A binder to this putative pterin-4-alpha-carbinolamine dehydratase has to satisfy two kinds of chemistry at once. The site includes the exposed edge of a β-strand, whose backbone offers hydrogen bonds, and a neighbouring helix on which nonpolar side chains lie among histidines and asparagines. The problem is to cover the greasy surface without leaving the polar groups unpartnered. All structures and binding effects described here are inferred by computation, and none has been observed experimentally.

The target sequence is: MHSLRNKRCLPCEGGVPKLSLEAAKAQIQHLSDGWQLNKDGTEIVGSFSFNDFHESMGFANAVAFVANTEGHHPVLSVAWASCEVRYWTHAIHGLSENDFICAAKIDALYEQYEAPPPVCAIA

The starting design, a 63-residue minibinder, is: GFKYKYERKGENDKHLTIEWLSDDPNFPLFIDVTRDEVILSGYELNPETKTLKLLEEYTINLQ

Folding the sequences together gives this model.
Amino acid sequence: MHSLRNKRCLPCEGGVPKLSLEAAKAQIQHLSDGWQLNKDGTEIVGSFSFNDFHESMGFANAVAFVANTEGHHPVLSVAWASCEVRYWTHAIHGLSENDFICAAKIDALYEQYEAPPPVCAIA
Amino acid sequence: GFKYKYERKGENDKHLTIEWLSDDPNFPLFIDVTRDEVILSGYELNPETKTLKLLEEYTINLQ
């Protein structure tokens, strides 16, 4: 059994295969529901929720660790209670398996990183 | 390298965007978060010696 999160990214400078829209749709099924494919099938965006800006930044720091380790980097958008992670492969102007490998590892981070609790407004 | 954009539209409306400029694994970015600051540190990794050289560092005041 091979999951995306157990794989390693291939070097992008040597050329990686560009995924078709169909292949990208198949790959995204292995990710958490927070990931969305854009209309053209050229990038994926993951959305993650937190309790405050410091938690959001803590997650962003963990994502940076994955990106540094894999040599494949996203755009991070960190807001007060959320972090969006956008992946694509620059060299091919689209998606490669590397994007999904990194996304799967980021899902693993969020699984370990406790999701924000439900609103605690009632005793 | 990397680039970032920090915006604060109100007292409690903070937004930080961070983008690596390439997929080169020899230029890692580290993020430090304290109560009052975010520190973004870009390094060059020497793959032979496994050492890091600080190239750029930005401190973002959250207050």

The binder's second strand pairs with the target's edge at Leu76 and Val78, while its third strand runs along the helix bearing Met57, Asn61, Ala64 and Asn68. Binder Trp20 lies against target Ala64, His73, Pro74 and Leu76. Every substitution is made in the binder, and each design is compared with the current lead, initially the starting sequence.

The first design combines K14V and P28I. Lys14, on the second strand, rests against target Phe53, and the loop residue Pro28 against target Asn68. The result is a large predicted loss, and the model cannot place the binder with confidence. Either substitution could be responsible, since one removes a charge and the other frees a constrained backbone.

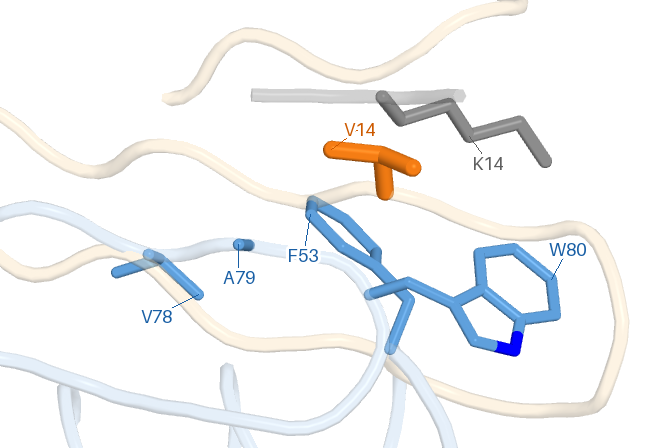
K14V is overlaid on the earlier pose near target Phe53 and Trp80, with the old side chain gray, the new one orange and target residues blue, as in all close-ups. Here and below, any dashes link polar atoms that lie close in one sampled model; the text goes by what most predictions agree on, which may be fewer bonds.

K14V is next made alone, again replacing the lysine beside target Phe53. It is predicted to improve binding, and this design becomes the current lead. Val14 touches both Phe53 and Trp80 of the target, and binder Trp20 gains contact with Ala67. A compact, nonpolar residue that favors strands plausibly suits these aromatic neighbours. The preceding loss now points to P28I.

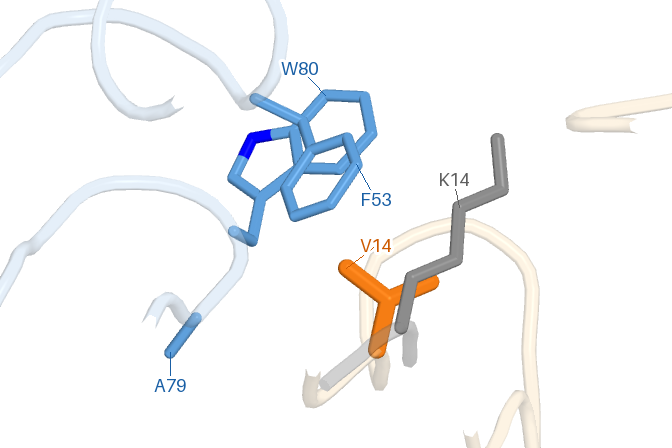
K14V is shown with target Phe53, Ala79 and Trp80.

I18Y and V38Y introduce tyrosines where Ile18 pairs its backbone with target Leu76 and where Val38, on the fourth strand, touches target Met57. By the model, this design is far less likely to bind. No reliable arrangement of the complex emerges. The rings may crowd the interface or the binder's own core, although their effects cannot be separated.

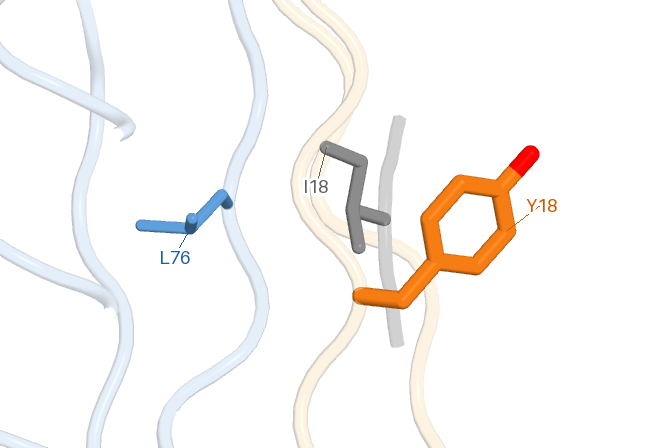
I18Y is overlaid on the earlier pose beside target Leu76.

P28H exchanges the proline lying against target Asn68 for a larger, polar ring. Predicted binding is sharply reduced, and the binder has no well-defined position. This loss belongs to position 28 alone. Proline restricts backbone rotation and may hold the loop in shape just before Leu29, whose backbone hydrogen-bonds to that same asparagine.

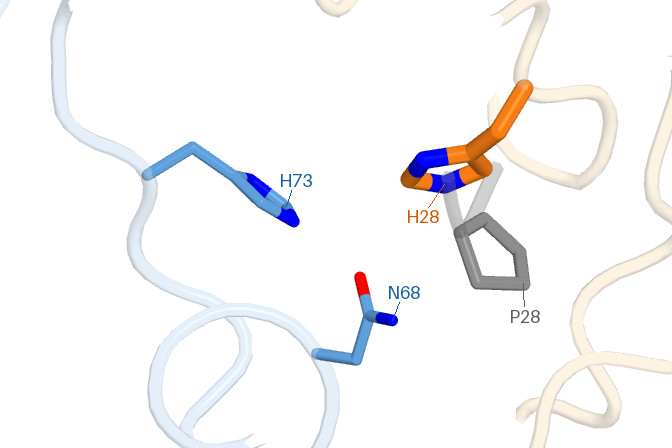
P28H is overlaid on the earlier pose near target Asn68 and His73.

Another design pairs N12W, at a loop asparagine touching target Trp80, with P28T, at the Asn68 contact. A large predicted loss follows, again without a dependable model of the complex. Removing the proline could account for it, so little is learned about tryptophan at position 12.

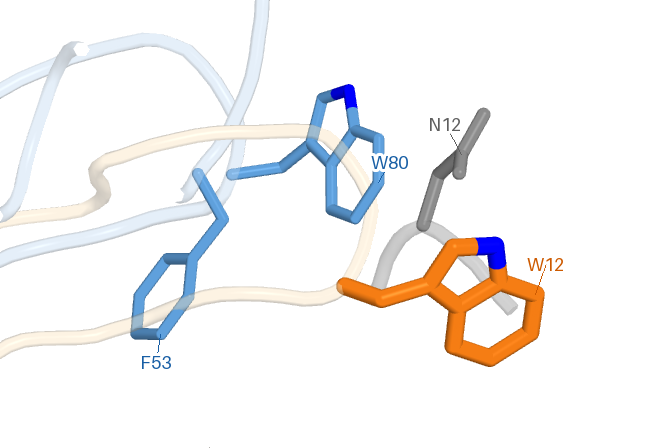
N12W is overlaid on the earlier pose near target Phe53 and Trp80.

P25W and I31D alter a loop proline that grazes target Gly71 and a third-strand isoleucine that rests on target Asn61 and Ala64. Together they are predicted to impair binding severely, and the binder's placement becomes uncertain. Aspartate would put a charge against a largely nonpolar stretch of helix, where shedding water is costly. The loop may also suffer from losing its proline.

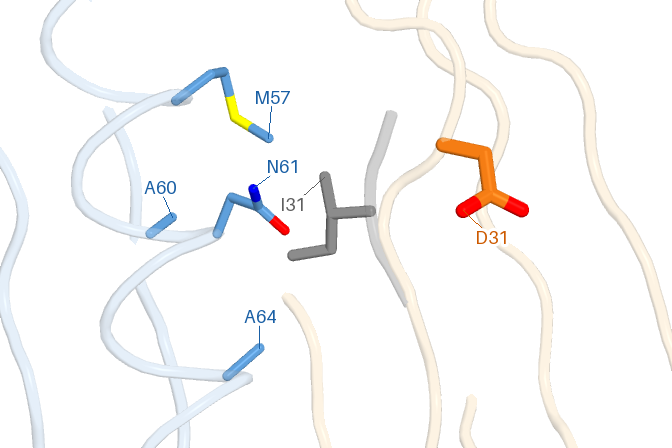
I31D is overlaid on the earlier pose near target Met57, Ala60, Asn61 and Ala64.

V14Y places an aromatic ring where valine touches target Phe53 and Trp80. The model makes this design much less likely to bind. Yet Tyr14 keeps both contacts and adds a backbone hydrogen bond with Trp80, so the contacts do not explain the result. A preference for a compact side chain would fit valine's advantage over both lysine and tyrosine.

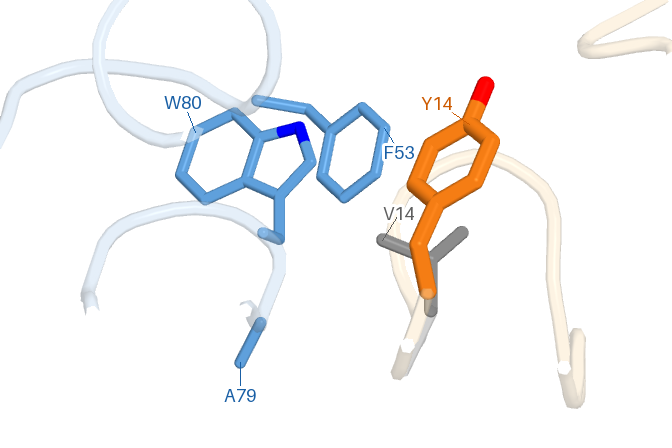
V14Y is shown with target Phe53, Ala79 and Trp80.

R35H changes a loop residue whose backbone hydrogen-bonds to target His54. Predicted binding is essentially unchanged, and the current lead is retained. His35 makes the same bond, presumably because a main-chain interaction depends little on the attached side chain.

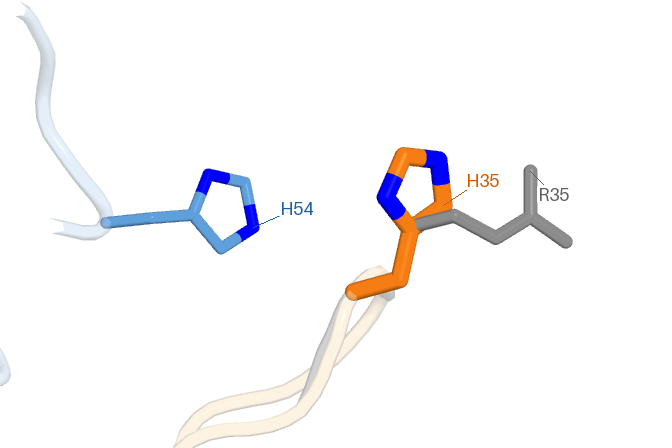
R35H is shown with target His54.

V14W and P28Q together replace the valine beside target Phe53 and Trp80 and the proline beside target Asn68. Predicted binding falls steeply, and no convincing complex forms in the model. Both substitutions resemble earlier unfavorable ones, adding bulk at position 14 and releasing the backbone at position 28, so either may suffice.

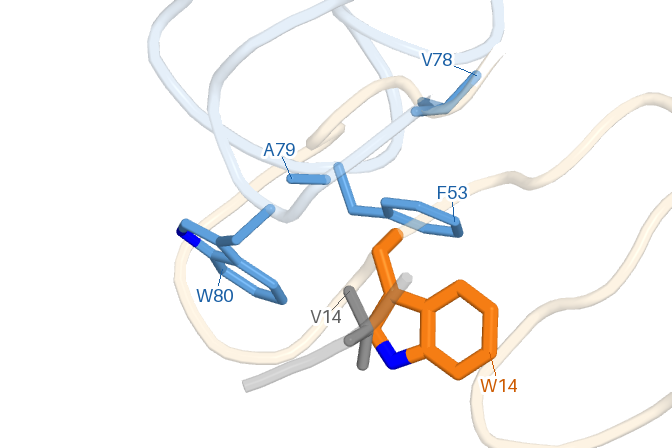
V14W is overlaid on the earlier pose near target Phe53, Val78 and Trp80.

S22D and V33H act on a loop serine at the fringe of target His73 and a third-strand valine lying against target Met57. This pair gives a predicted gain and is carried forward. Asp22 remains marginal to His73, while His33 keeps the Met57 contact and hydrogen-bonds to target His54. The backbones of binder Thr34 and Arg35 lose their bonds to His54. Histidine may suit this boundary between polar and nonpolar surface, but the gain cannot be assigned to either substitution.

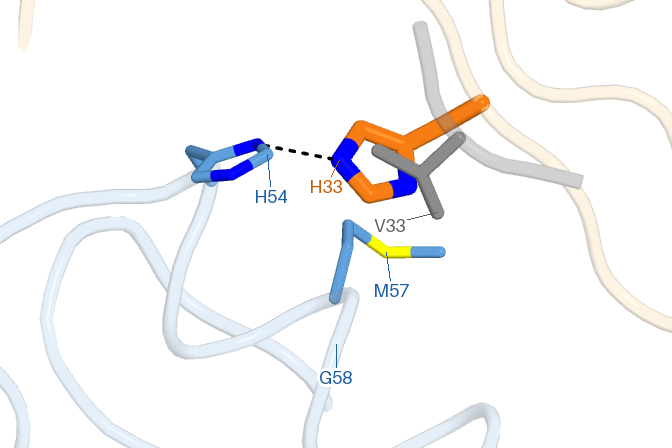
V33H is shown with target His54, Met57 and Gly58.

The following design carries N12K, at the loop contact with target Trp80, and I31F, at the contact with target Asn61 and Ala64. Predicted binding is improved, making this the current lead. Lys12 still lies against Trp80. Phe31 spreads across target Met57, Ala60, Asn61, Ala64 and Leu76, with its backbone bonded to Asn61. Elsewhere, binder Asp23 moves from target His72 to His90, His33 settles against His54, and Trp20 gives up Leu76. The phenyl ring appears to fill the space between helix and strand, an attractive explanation, although Lys12 may contribute.

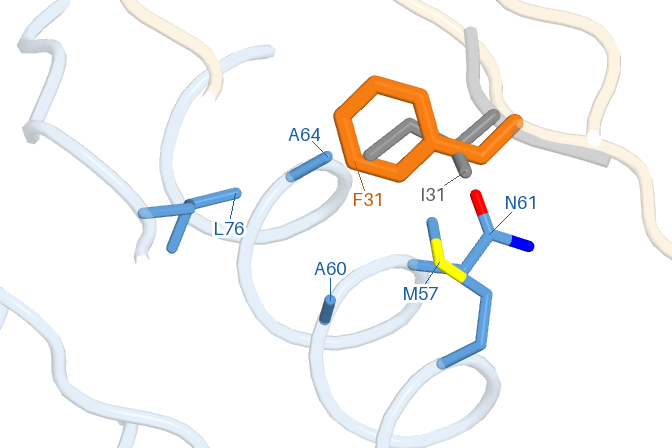
I31F is shown with target Met57, Ala60, Asn61, Ala64 and Leu76.

P25F and L29V replace the proline now resting on target Gly71 and the leucine whose backbone bonds to target Asn68. They are predicted to impair binding greatly. Phe25 finds no persistent partner, and Val29 loses the hydrogen bond, only brushing Asn61. Binder Trp20 regains Leu76 but leaves Ala67. These shifts suggest that the loop and the start of the third strand sit differently, through either substitution or both.

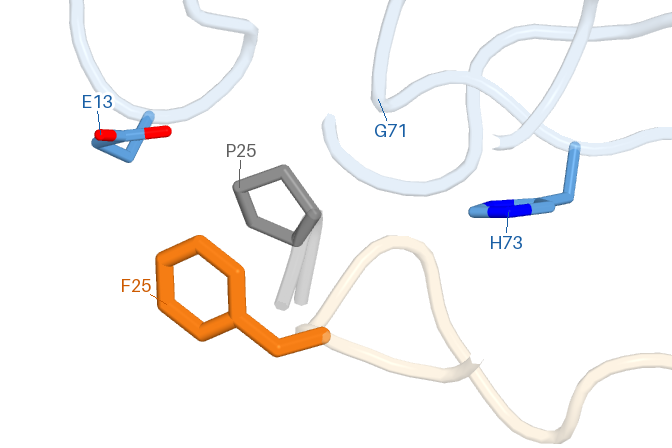
P25F is shown with target Glu13, Gly71 and His73.

L16V and I18E both fall on the pairing strand, where Leu16 touches target Met57 and shares a backbone bond with Val78, and Ile18 shares one with Leu76. The predicted loss is large, and the binder's position is unresolved. Valine shortens the reach toward Met57, while glutamate brings charge into nonpolar surroundings; either could unsettle the pairing.

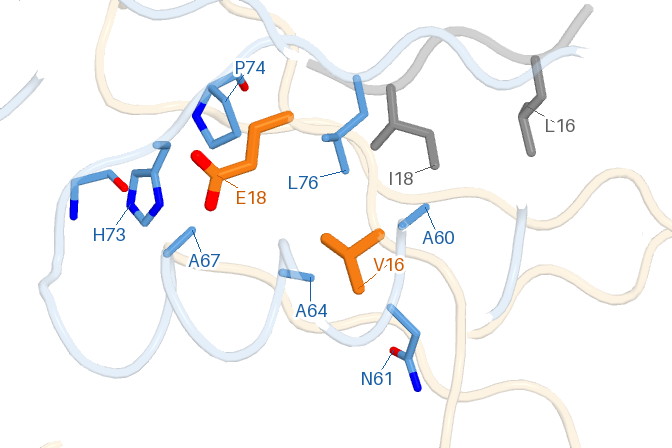
L16V and I18E are overlaid on the earlier pose near target Ala60, Ala64, Pro74 and Leu76.

F30N and F31Q put amides in place of adjacent rings. Phe30 skims target Asn61 and Asn68, whereas Phe31 covers the patch around target Ala60 and Leu76. This design is far less likely to bind, by the model, which finds no trustworthy placement. Losing nonpolar cover at position 31 is a likely cause, though Phe30 could also support the binder's fold.

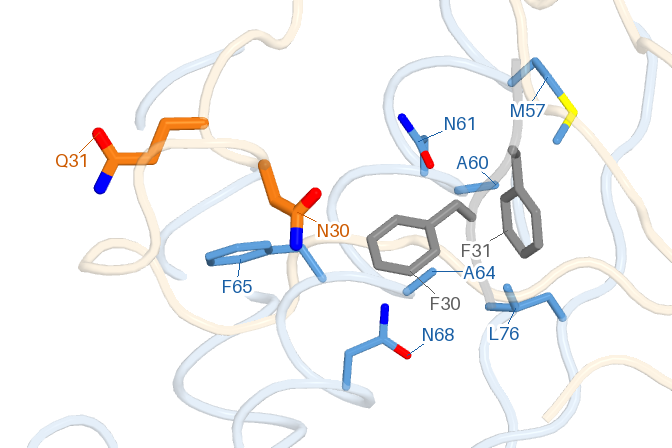
F30N and F31Q are overlaid on the earlier pose near target Met57, Asn61, Ala64, Asn68 and Leu76.

I18A and F30R revisit the residue paired with target Leu76 and the ring at the margin of target Asn61 and Asn68. Predicted binding is greatly reduced. Ala18 preserves the backbone bond, Arg30 only grazes Asn68, and binder Trp20 regains Leu76. These modest differences do not account for the loss. Alanine's weaker strand preference or poorer packing within the binder might do so.

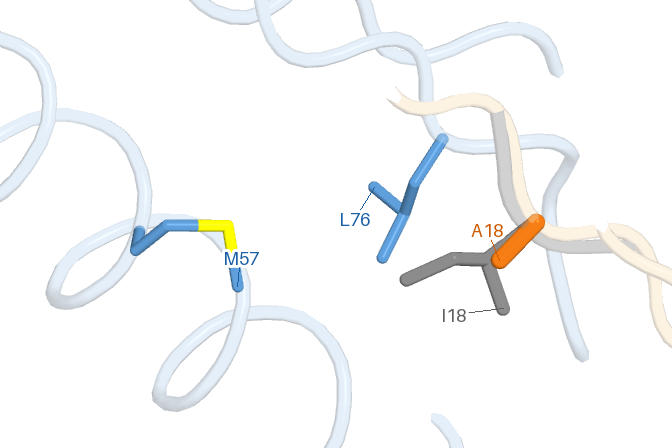
I18A is shown with target Met57 and Leu76.

F27Y adds a hydroxyl to a loop phenylalanine that has only glancing contact with target His73. There is a predicted gain, and the design becomes the current lead. Tyr27 is just as peripheral, now brushing target Asn68, so direct contacts offer no clear explanation. A more polar ring may suit an exposed position or help steady the loop.

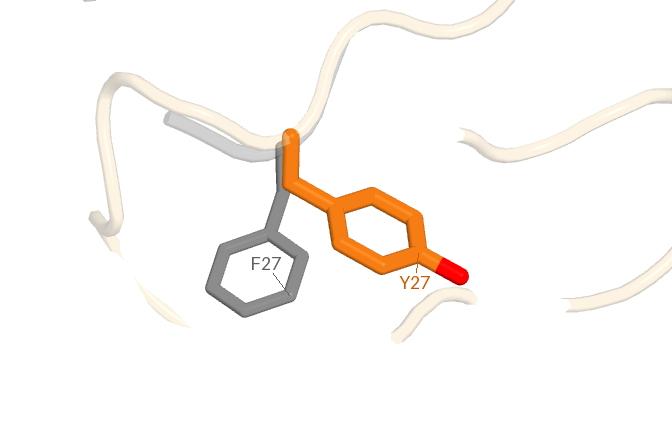
F27Y is shown, with no target residue close enough to be drawn.

H33V restores valine where histidine touches target His54 and Met57 and hydrogen-bonds to His54. Predicted binding stays about the same, and His33 is kept. Val33 touches both residues without the hydrogen bonds, while the backbone of binder Thr34 recovers its bond to His54. The two arrangements seem to compensate for each other. This weakens the case for His33 as the source of the earlier gain and hints at Asp22, although the surrounding sequence has since changed.

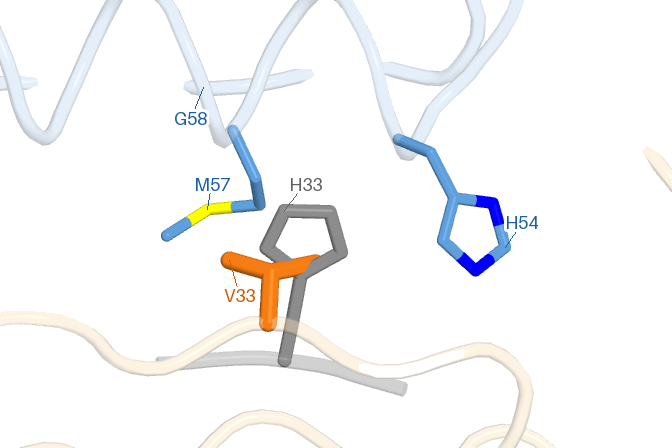
H33V is shown with target His54, Met57 and Gly58.

The best design overall is the one obtained with F27Y, which also carries N12K, K14V, S22D, I31F and V33H. Its modelled interface is confident, and it is predicted to bind far better than the starting design.

Its sequence is: GFKYKYERKGEKDVHLTIEWLDDDPNYPLFFDHTRDEVILSGYELNPETKTLKLLEEYTINLQ

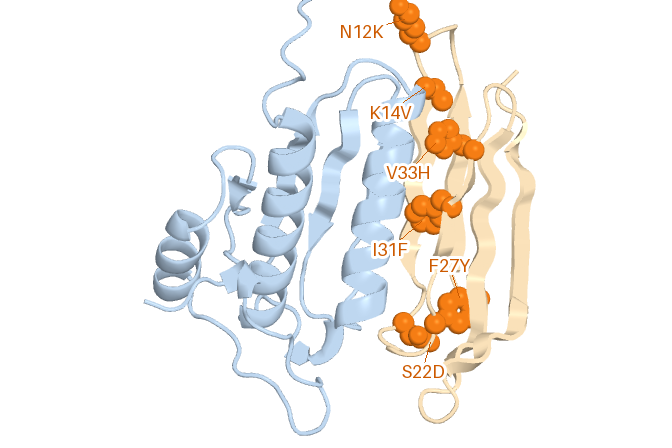
The final complex is shown with the target pale blue, the binder pale orange and the side chains that differ from the start as orange spheres.

The predictions favor a binder that pairs with the target's strand edge and lays nonpolar side chains against the adjoining helix. Binder Leu16 and Ile18 supply the backbone bonds to target Val78 and Leu76, and are best kept hydrophobic and near their present size. Position 14 favors a compact valine beside target Phe53. Position 31 accommodates a phenyl ring between the helix and target Leu76, while Trp20, unchanged throughout, covers target Ala64, Ala67, His73 and Pro74. Around this centre, Pro28 and the Leu29 backbone meet target Asn68, Asp23 bonds to target His90, and tyrosine is preferred to phenylalanine at position 27. The region facing target His54 is more permissive, accepting histidine or valine at position 33 and arginine or histidine at position 35.

The clearest things to avoid, by the model, are replacing Pro28 and putting a bulky ring at position 14. Paired substitutions also argue, less decisively, against charged or polar residues at positions 18 and 31 and against disturbing Pro25, Leu29 or Phe30. For this target, an extra hydrogen bond does not by itself ensure better predicted binding; side-chain fit and loop shape appear to matter at least as much.